An arginine-rich protein surface poses an awkward chemical problem: each arginine ends in a charged, well-solvated group, yet carries it on a long, flexible and partly nonpolar stalk. The site considered here, on an AlpA family phage regulatory protein from Phyllobacteriaceae, mixed such side chains with small polar and aliphatic ones. All structures and binding changes below were computed rather than measured, by a model that assessed predicted interfaces.

Target sequence: MSIYHFLQTCQPRKEIKLEKAANDNEPTLVSLNDACRMTSMSRTMLNRYRAEGRFPIAVELGDRRVAFVRSEVMAWIRTKVQARAAA

Starting minibinder, 63 residues: SIEAFMDYLNENHGAELYRKGVEDDVDDAYIRGDYRRIYRILARYLSGPDAVLERLRLVLAAQ

Backbone model:
């Protein structure tokens, strides 16, 4: 066994995932497409909700890009689940 | 209606808008009711935009 193999084995290639929250597998920010997937809403429906103030406020990323705070999207979903009528 | 146009746009041209880096910019314009800005973005970034622009023009005229 060569010394370089030993060094490689001791450090898994946990490539840099700085904003991927190296400690968990869930990103802090999600794209609009991700939010559509998480909520089962079409892009147009989700954007209508945004225009009406009925969805978490987007984070401006610069260069005309936006994202959403994942935990806020999840909280919004929980609110909908909790609000369903006992009908 | 403008909502039906947006559905058409996203279904038929969303991938190109994404590749061109303007998909979120179009969404922002829609949210703000800035339809002139939607027109300008589509005119600049879509390949062969004439049919899409005419459709948008007709939708806006019908409102």
């Amino acid at each position: 066994m060569s010394i370089y193999h030993f060094l490689q084995t001791c450090q898994p290639r946990k490539e840099i995932k700085l904003e991927k929250a190296a400690n968990d597998n869930e990103p802090t920010l999600v794209s609009l497409n991700d939010a559509c997937r998480m909520t089962s809403m079409s892009r147009t429906m989700l954007n209508r909700y945004r225009a009406e103030g009925r969805f978490p406020i987007a984070v401006e990323l610069g260069d005309r890009r936006v994202a959403f705070v994942r935990s806020e999207v999840m909280a919004w979903i929980r609110t909908k689940v909790q609000a369903r009528a006992a009908a | 209606s403008i909502e039906a146009f947006m559905d058409y746009l996203n279904e038929n041209h969303g991938a190109e808008l994404y590749r061109k880096g303007v998909e979120d910019d179009v969404d922002d314009a829609y949210i703000r009711g800035d339809y002139r800005r939607i027109y300008r973005i589509l005119a600049r970034y879509l390949s062969g935009p004439d049919a899409v622009l005419e459709r948008l023009r007709l939708v806006l005229a019908a409102q």

The starting binder met the target with its first two helices. From helix 1, Met6, Asp7 and Asn10 gathered around target Thr44. From helix 2, Glu23, Asp24 and Asp27 formed salt bridges with target Arg43, and Asp25 with target Arg64. Further along, binder Tyr30 lay against target Asn47, and binder Ile31 against target Asn47, Arg50 and Ala51. Each step made a replacement in the reference, meaning the best design up to that point, and was compared with it.

## Step 1: D27Y

Predicted binding was greatly reduced by D27Y. In binder helix 2, Asp27 had paired with target Arg43, hydrogen-bonded to target Asn47 and touched target Leu32. The tyrosine variant could not be placed reliably, so its contacts were unknown. A bulky neutral ring was presumably a poor substitute for a compact carboxylate between these polar partners. The starting design remained the reference.

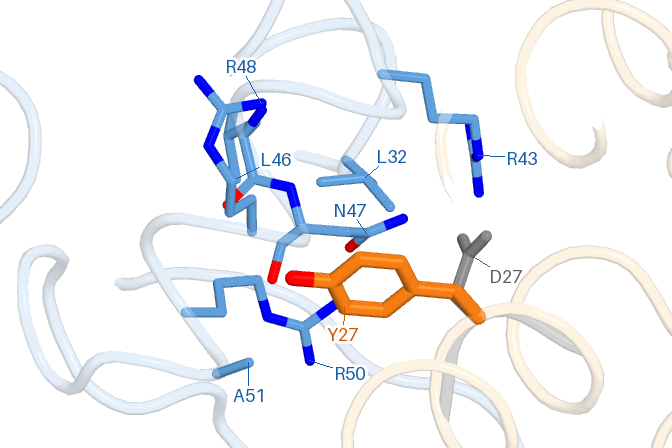
D27Y laid onto the earlier pose, with the old side chain gray, the new one orange and target residues blue, including Leu32, Arg43 and Asn47. Throughout, dashed lines are the polar contacts of just the one model drawn; some don't hold up in repeat predictions, and the text doesn't count them.

## Step 2: D24Y

D24Y outperformed the starting design in silico and became the reference. Binder Asp24 had made a salt bridge with target Arg43 and a hydrogen bond to the backbone of target Val66. Tyr24 instead rested against target Arg64 and Val66. The backbone of binder Gly21 also gained a hydrogen bond to Arg64, and binder Tyr30 reached target Thr44 and Arg48. The new packing apparently outweighed the lost polar contacts, perhaps because other acids still served Arg43.

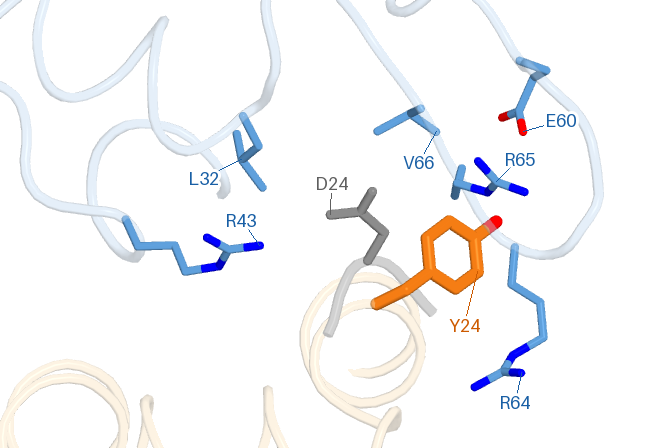
D24Y among target residues including Arg43, Arg64, Arg65 and Val66.

## Step 3: Y24W

With Y24W, computed binding went down sharply, so Tyr24 was kept. The binder's tyrosine had fitted against target Arg64 and Val66, whereas the tryptophan variant gave no dependable arrangement of the complex. The larger indole may have been the wrong shape for this patch, suggesting that aromatic character alone was insufficient.

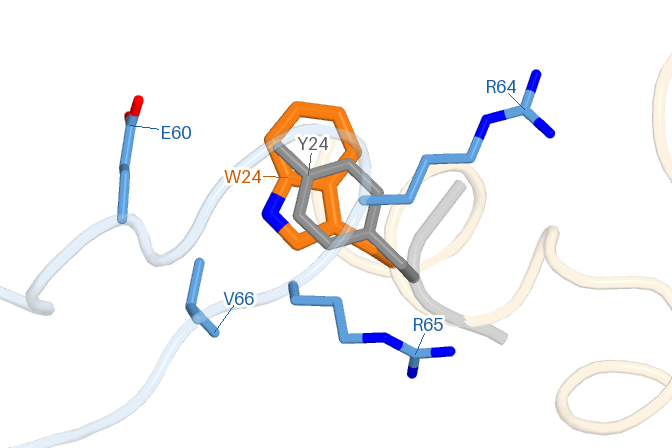
Y24W beside target Glu60, Arg64, Arg65 and Val66.

## Step 4: N10W

The helix 1 replacement N10W was computed to be favorable and joined D24Y in the reference. Binder Asn10 had touched target Arg43 and hydrogen-bonded to target Thr44. Trp10 kept only the Arg43 contact, while binder Glu23 lost its packing against that arginine but retained the salt bridge. An indole offers arginine a broad, polarizable face, which may have more than repaid the missing hydrogen bond.

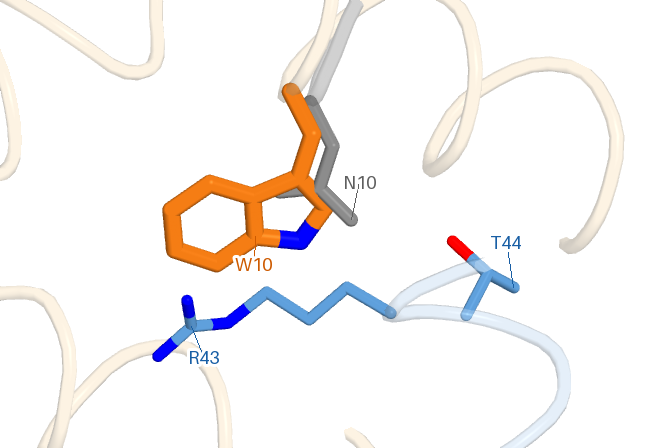
N10W with target Arg43 and Thr44.

## Step 5: Y24D

Y24D, restoring the original aspartate with Trp10 now present, underperformed by a wide margin in silico. The binder's ring contacts with target Arg64 and Val66 gave way to a salt bridge with target Arg65 and a hydrogen bond to the Val66 backbone. Binder Glu23 switched from target Arg43 to Arg65, and binder Tyr30 left target Arg48. As in step 2, packing seemed worth more here than another charge pair, and Tyr24 stayed.

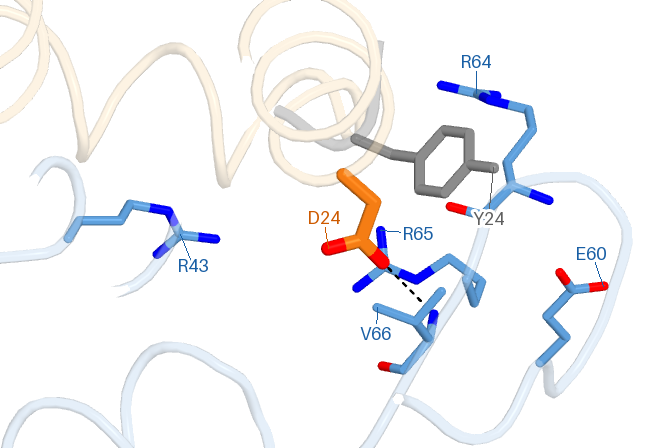
Y24D with target Arg43, Glu60, Arg64, Arg65 and Val66.

## Step 6: E23A

Computed binding fell steeply with E23A, which was set aside. Glu23, on binder helix 2, had formed a salt bridge with target Arg43. Alanine has neither the reach nor the charge for this, and the variant's position on the target was uncertain. The result suggested that Asp27 and Trp10 of the binder were not enough to hold that arginine.

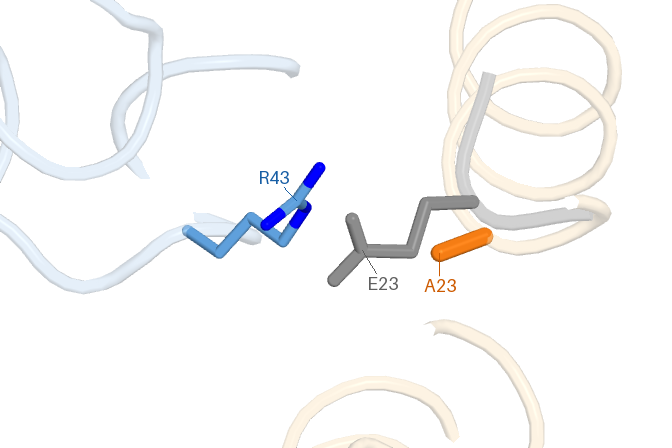
E23A superimposed on the earlier pose, next to target Arg43.

## Step 7: M6F

M6F reduced predicted binding, and the reference kept Met6. Both side chains lay against target Thr44 from binder helix 1. With phenylalanine, binder Tyr24 and Asp25 gained packing against target Arg65 and Arg64, respectively, while binder Tyr30 lost target Arg48. These mixed changes gave no clear explanation, although flexible methionine may have adapted to the threonine better than a rigid ring.

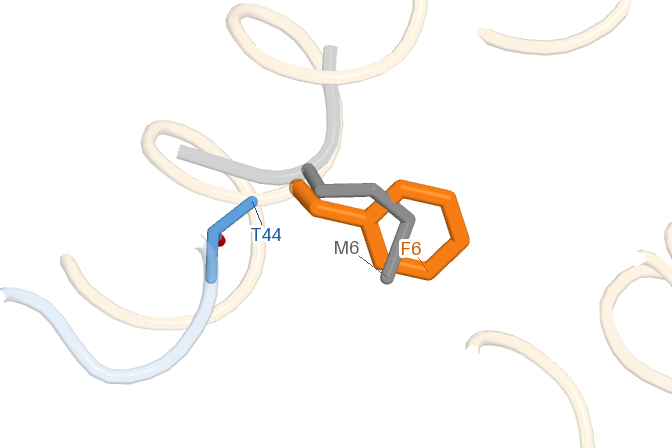
M6F alongside target Thr44.

## Step 8: I31L

The replacement I31L was computed to be strongly unfavorable and was dropped. On binder helix 2, leucine touched the same target residues as isoleucine had, namely Asn47, Arg50 and Ala51, so the contacts did not account for the loss. These isomers branch at different carbons, and the exact shape presented to the target helix may have mattered.

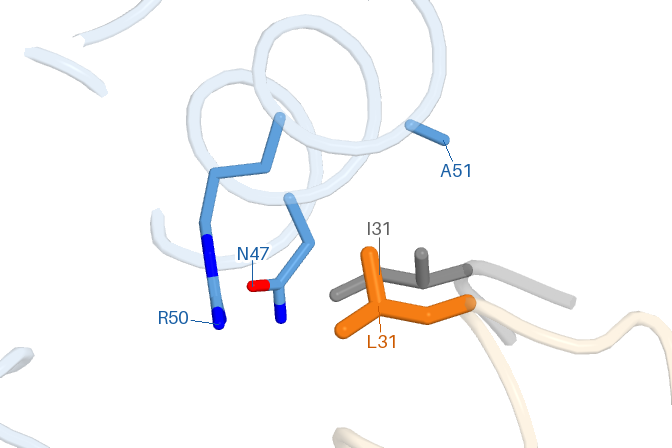
I31L facing target Asn47, Arg50 and Ala51.

## Step 9: E3D

Predicted binding improved with E3D, making E3D/N10W/D24Y the reference. In the preceding reference, Glu3 near the start of binder helix 1 had touched target Thr44 and formed a salt bridge with target Arg48. Asp3 did the same, while binder Tyr30 lost contact with Thr44. The contacts left the gain unexplained; possibly the shorter acid gave up less conformational freedom to make the same ion pair.

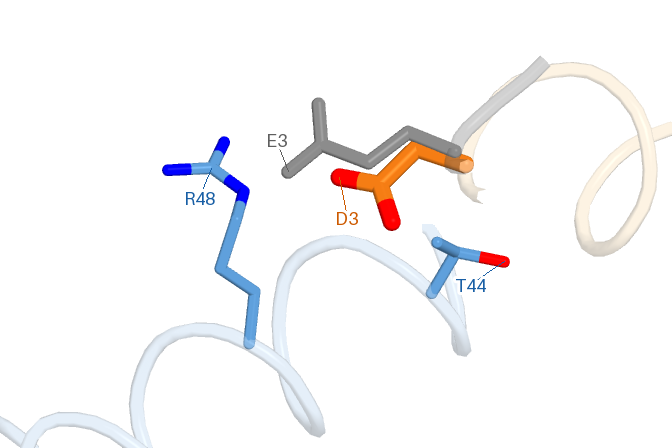
E3D near target Thr44 and Arg48.

## Step 10: L53R

L53R markedly underperformed the reference in silico and was not retained. Position 53 lay in binder helix 4, where neither leucine nor arginine made a consistent contact with the target. The only interface change, an added contact between binder Tyr24 and target Arg65, did not explain the result. The arginine might have disturbed the binder's own fold, or added unwelcome positive charge against a basic site.

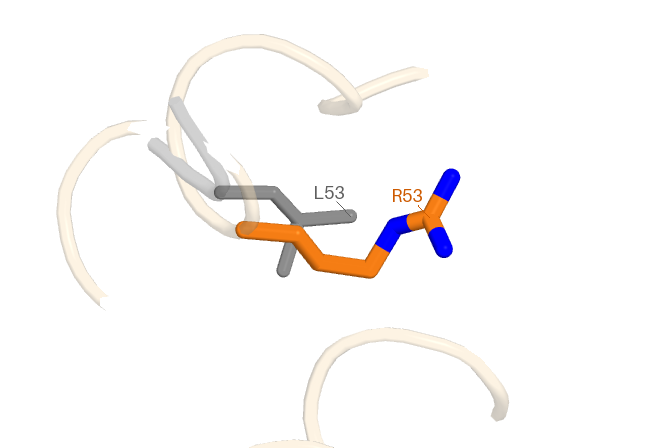
L53R in the binder, with no target residue near enough to be drawn.

## Step 11: D25P

D25P brought a large drop in computed binding, leaving the reference as it was. Binder Asp25 had paired with target Arg64, but proline found no lasting partner and the binder shifted. Binder Glu23 lost its salt bridge to target Arg43, while binder Tyr24 and Tyr30 came away from target Arg64 and Arg48, respectively. Proline lacks a backbone amide hydrogen and may have distorted helix 2 as well as removing the charge.

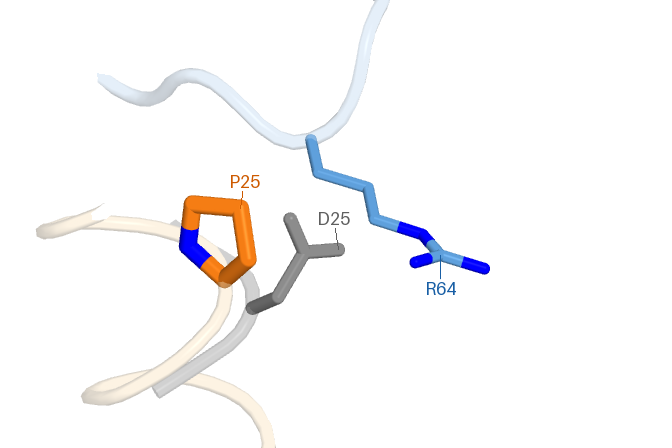
D25P with target Arg64.

## Step 12: D25S

D25S was computed to be unfavorable, though less so than the proline replacement, and Asp25 was retained. The binder's serine made no persistent target contact. The salt bridge to target Arg64 disappeared, as did that between binder Glu23 and target Arg43. Together, the two variants suggested that the carboxylate itself was useful, with proline paying an additional backbone penalty.

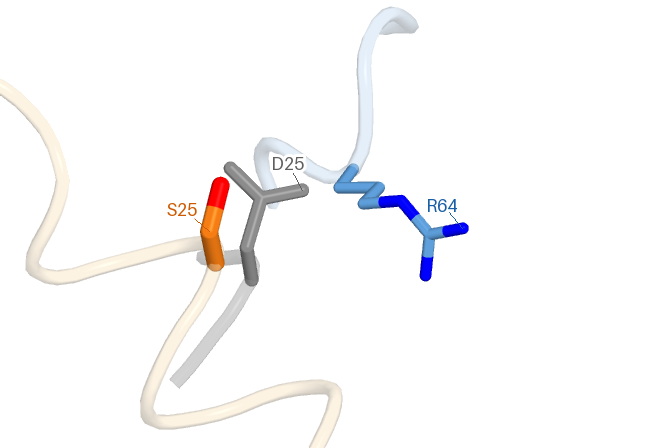
D25S with target Arg64.

## Step 13: D3T

Computed binding went down with D3T, so Asp3 stayed. The binder's aspartate had rested against target Thr44 and paired with target Arg48, whereas threonine only grazed them. Binder Tyr30 regained its contact with Thr44, evidently without compensating. A short side chain alone did not seem sufficient at position 3; the negative charge probably mattered too.

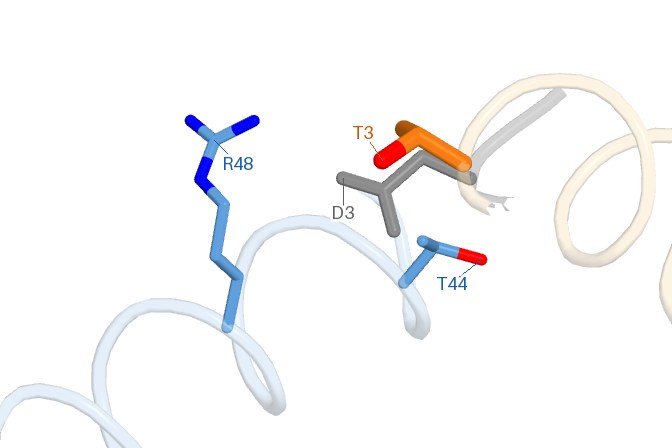
D3T beside target Thr44 and Arg48.

## Step 14: Y30D

Predicted binding was much reduced by Y30D, and the reference stood. From binder helix 2, Tyr30 had covered target Asn47 and Arg48. The aspartate variant yielded no trustworthy bound structure. Although an acid might in principle pair with that arginine, this position appeared to depend on the reach and surface of the ring.

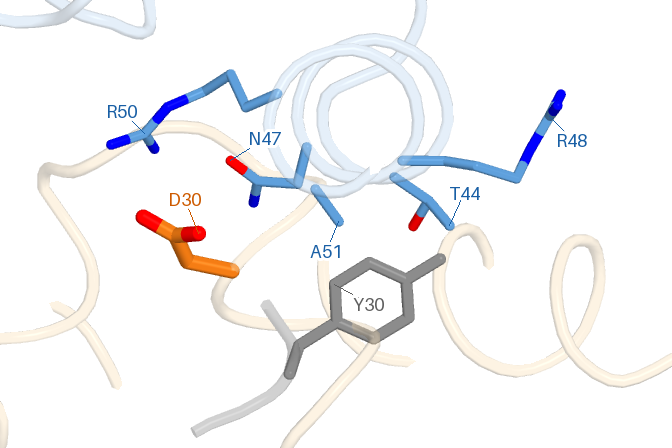
Y30D overlaid on the earlier pose, with target Thr44, Asn47, Arg48, Arg50 and Ala51.

## Step 15: I31R

In silico, I31R fell far short of the reference, and Ile31 was kept. Binder Arg31 still touched target Asn47, Arg50 and Ala51, and binder Tyr30 gained contact with target Thr44, but the new positive charge sat close to that of Arg50. Repulsion plausibly contributed. Since neutral leucine had also fared poorly, losing isoleucine's particular shape may have been a cost common to both.

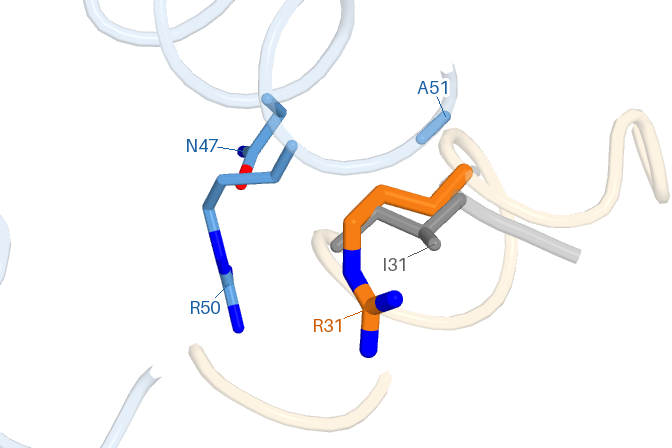
I31R opposite target Asn47, Arg50 and Ala51.

## Step 16: Y30W

Y30W was computed to be highly unfavorable and was not carried forward. Binder Trp30 preserved the tyrosine's contacts with target Asn47 and Arg48 and extended to target Thr44, while binder Tyr24 gained target Arg65. However, the backbone hydrogen bond between binder Asp7 and Thr44 was lost. The indole may have crowded helix 1 at the threonine. With aspartate also disfavored, position 30 seemed to suit a ring of tyrosine's size.

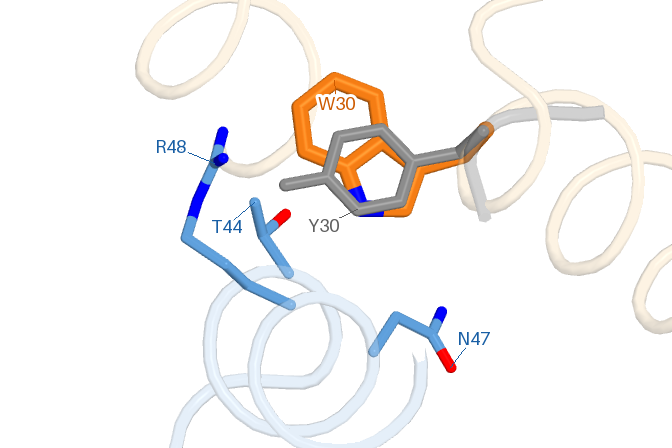
Y30W with target Thr44, Asn47 and Arg48.

## Step 17: D7G

With D7G, predicted binding dropped substantially, and the reference kept Asp7. This residue of binder helix 1 had held target Thr44 through backbone and side-chain hydrogen bonds. Glycine scarcely reached the threonine, the binder moved, and binder Glu23 lost its salt bridge to target Arg43. Removing the polar anchor probably loosened the alignment of the interface, and glycine's low helix propensity may have added to the effect.

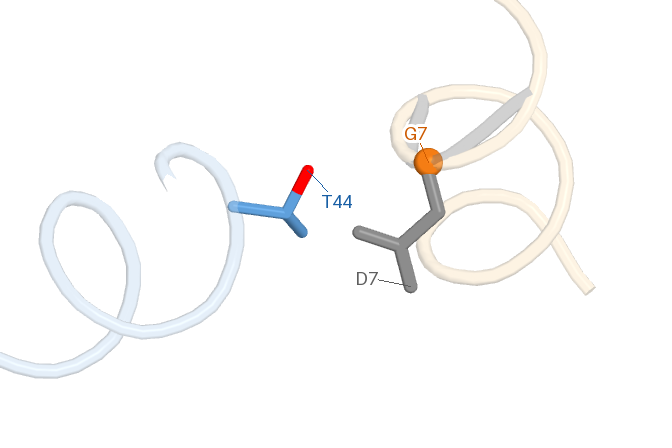
D7G near target Thr44, with the old binder laid onto the new pose.

## The final design and what the target favored

The best design overall was E3D/N10W/D24Y. It far outperformed the starting design in silico, and its interface was predicted with confidence.

Final sequence: SIDAFMDYLWENHGAELYRKGVEYDVDDAYIRGDYRRIYRILARYLSGPDAVLERLRLVLAAQ

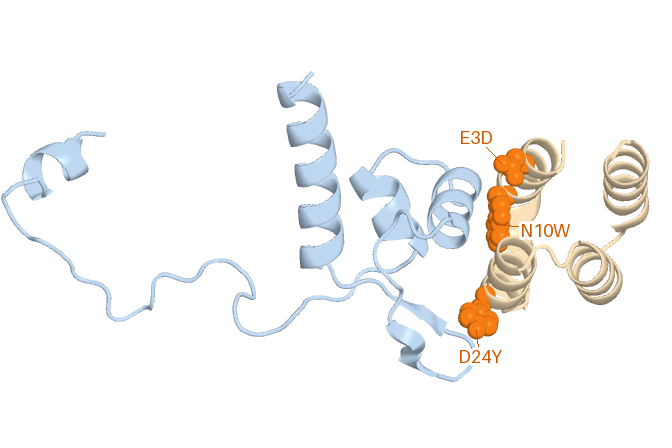
The whole final complex, with the target pale blue, the binder pale orange and the side chains of E3D/N10W/D24Y as orange spheres.

The predictions favored a binder that met this target's arginines with both well-placed acids and aromatic rings. Target Arg43 was best served by carboxylates at binder positions 23 and 27, the latter also hydrogen-bonding to target Asn47, together with tryptophan at 10. Target Arg64 took aspartate at binder position 25 and tyrosine at 24, which also covered target Val66. Target Arg48 repeated the pattern, with a short acid at binder position 3 and tyrosine at 30. The interface was completed by the binder's hydrogen-bonding Asp7 and flexible Met6 at target Thr44, and its beta-branched Ile31 against target Asn47, Arg50 and Ala51.

The predictions disfavored removing the binder's acids at 3, 7, 23, 25 or 27, but also putting aspartate in place of the tyrosines at 24 or 30. They likewise argued against enlarging those tyrosines to tryptophan, phenylalanine at 6, leucine at 31, arginine at 31 or the distant position 53, and proline or glycine at the helical positions tested. Computed binding appeared to depend on matching charge and shape position by position, more than on adding negative charge or contact surface wherever possible.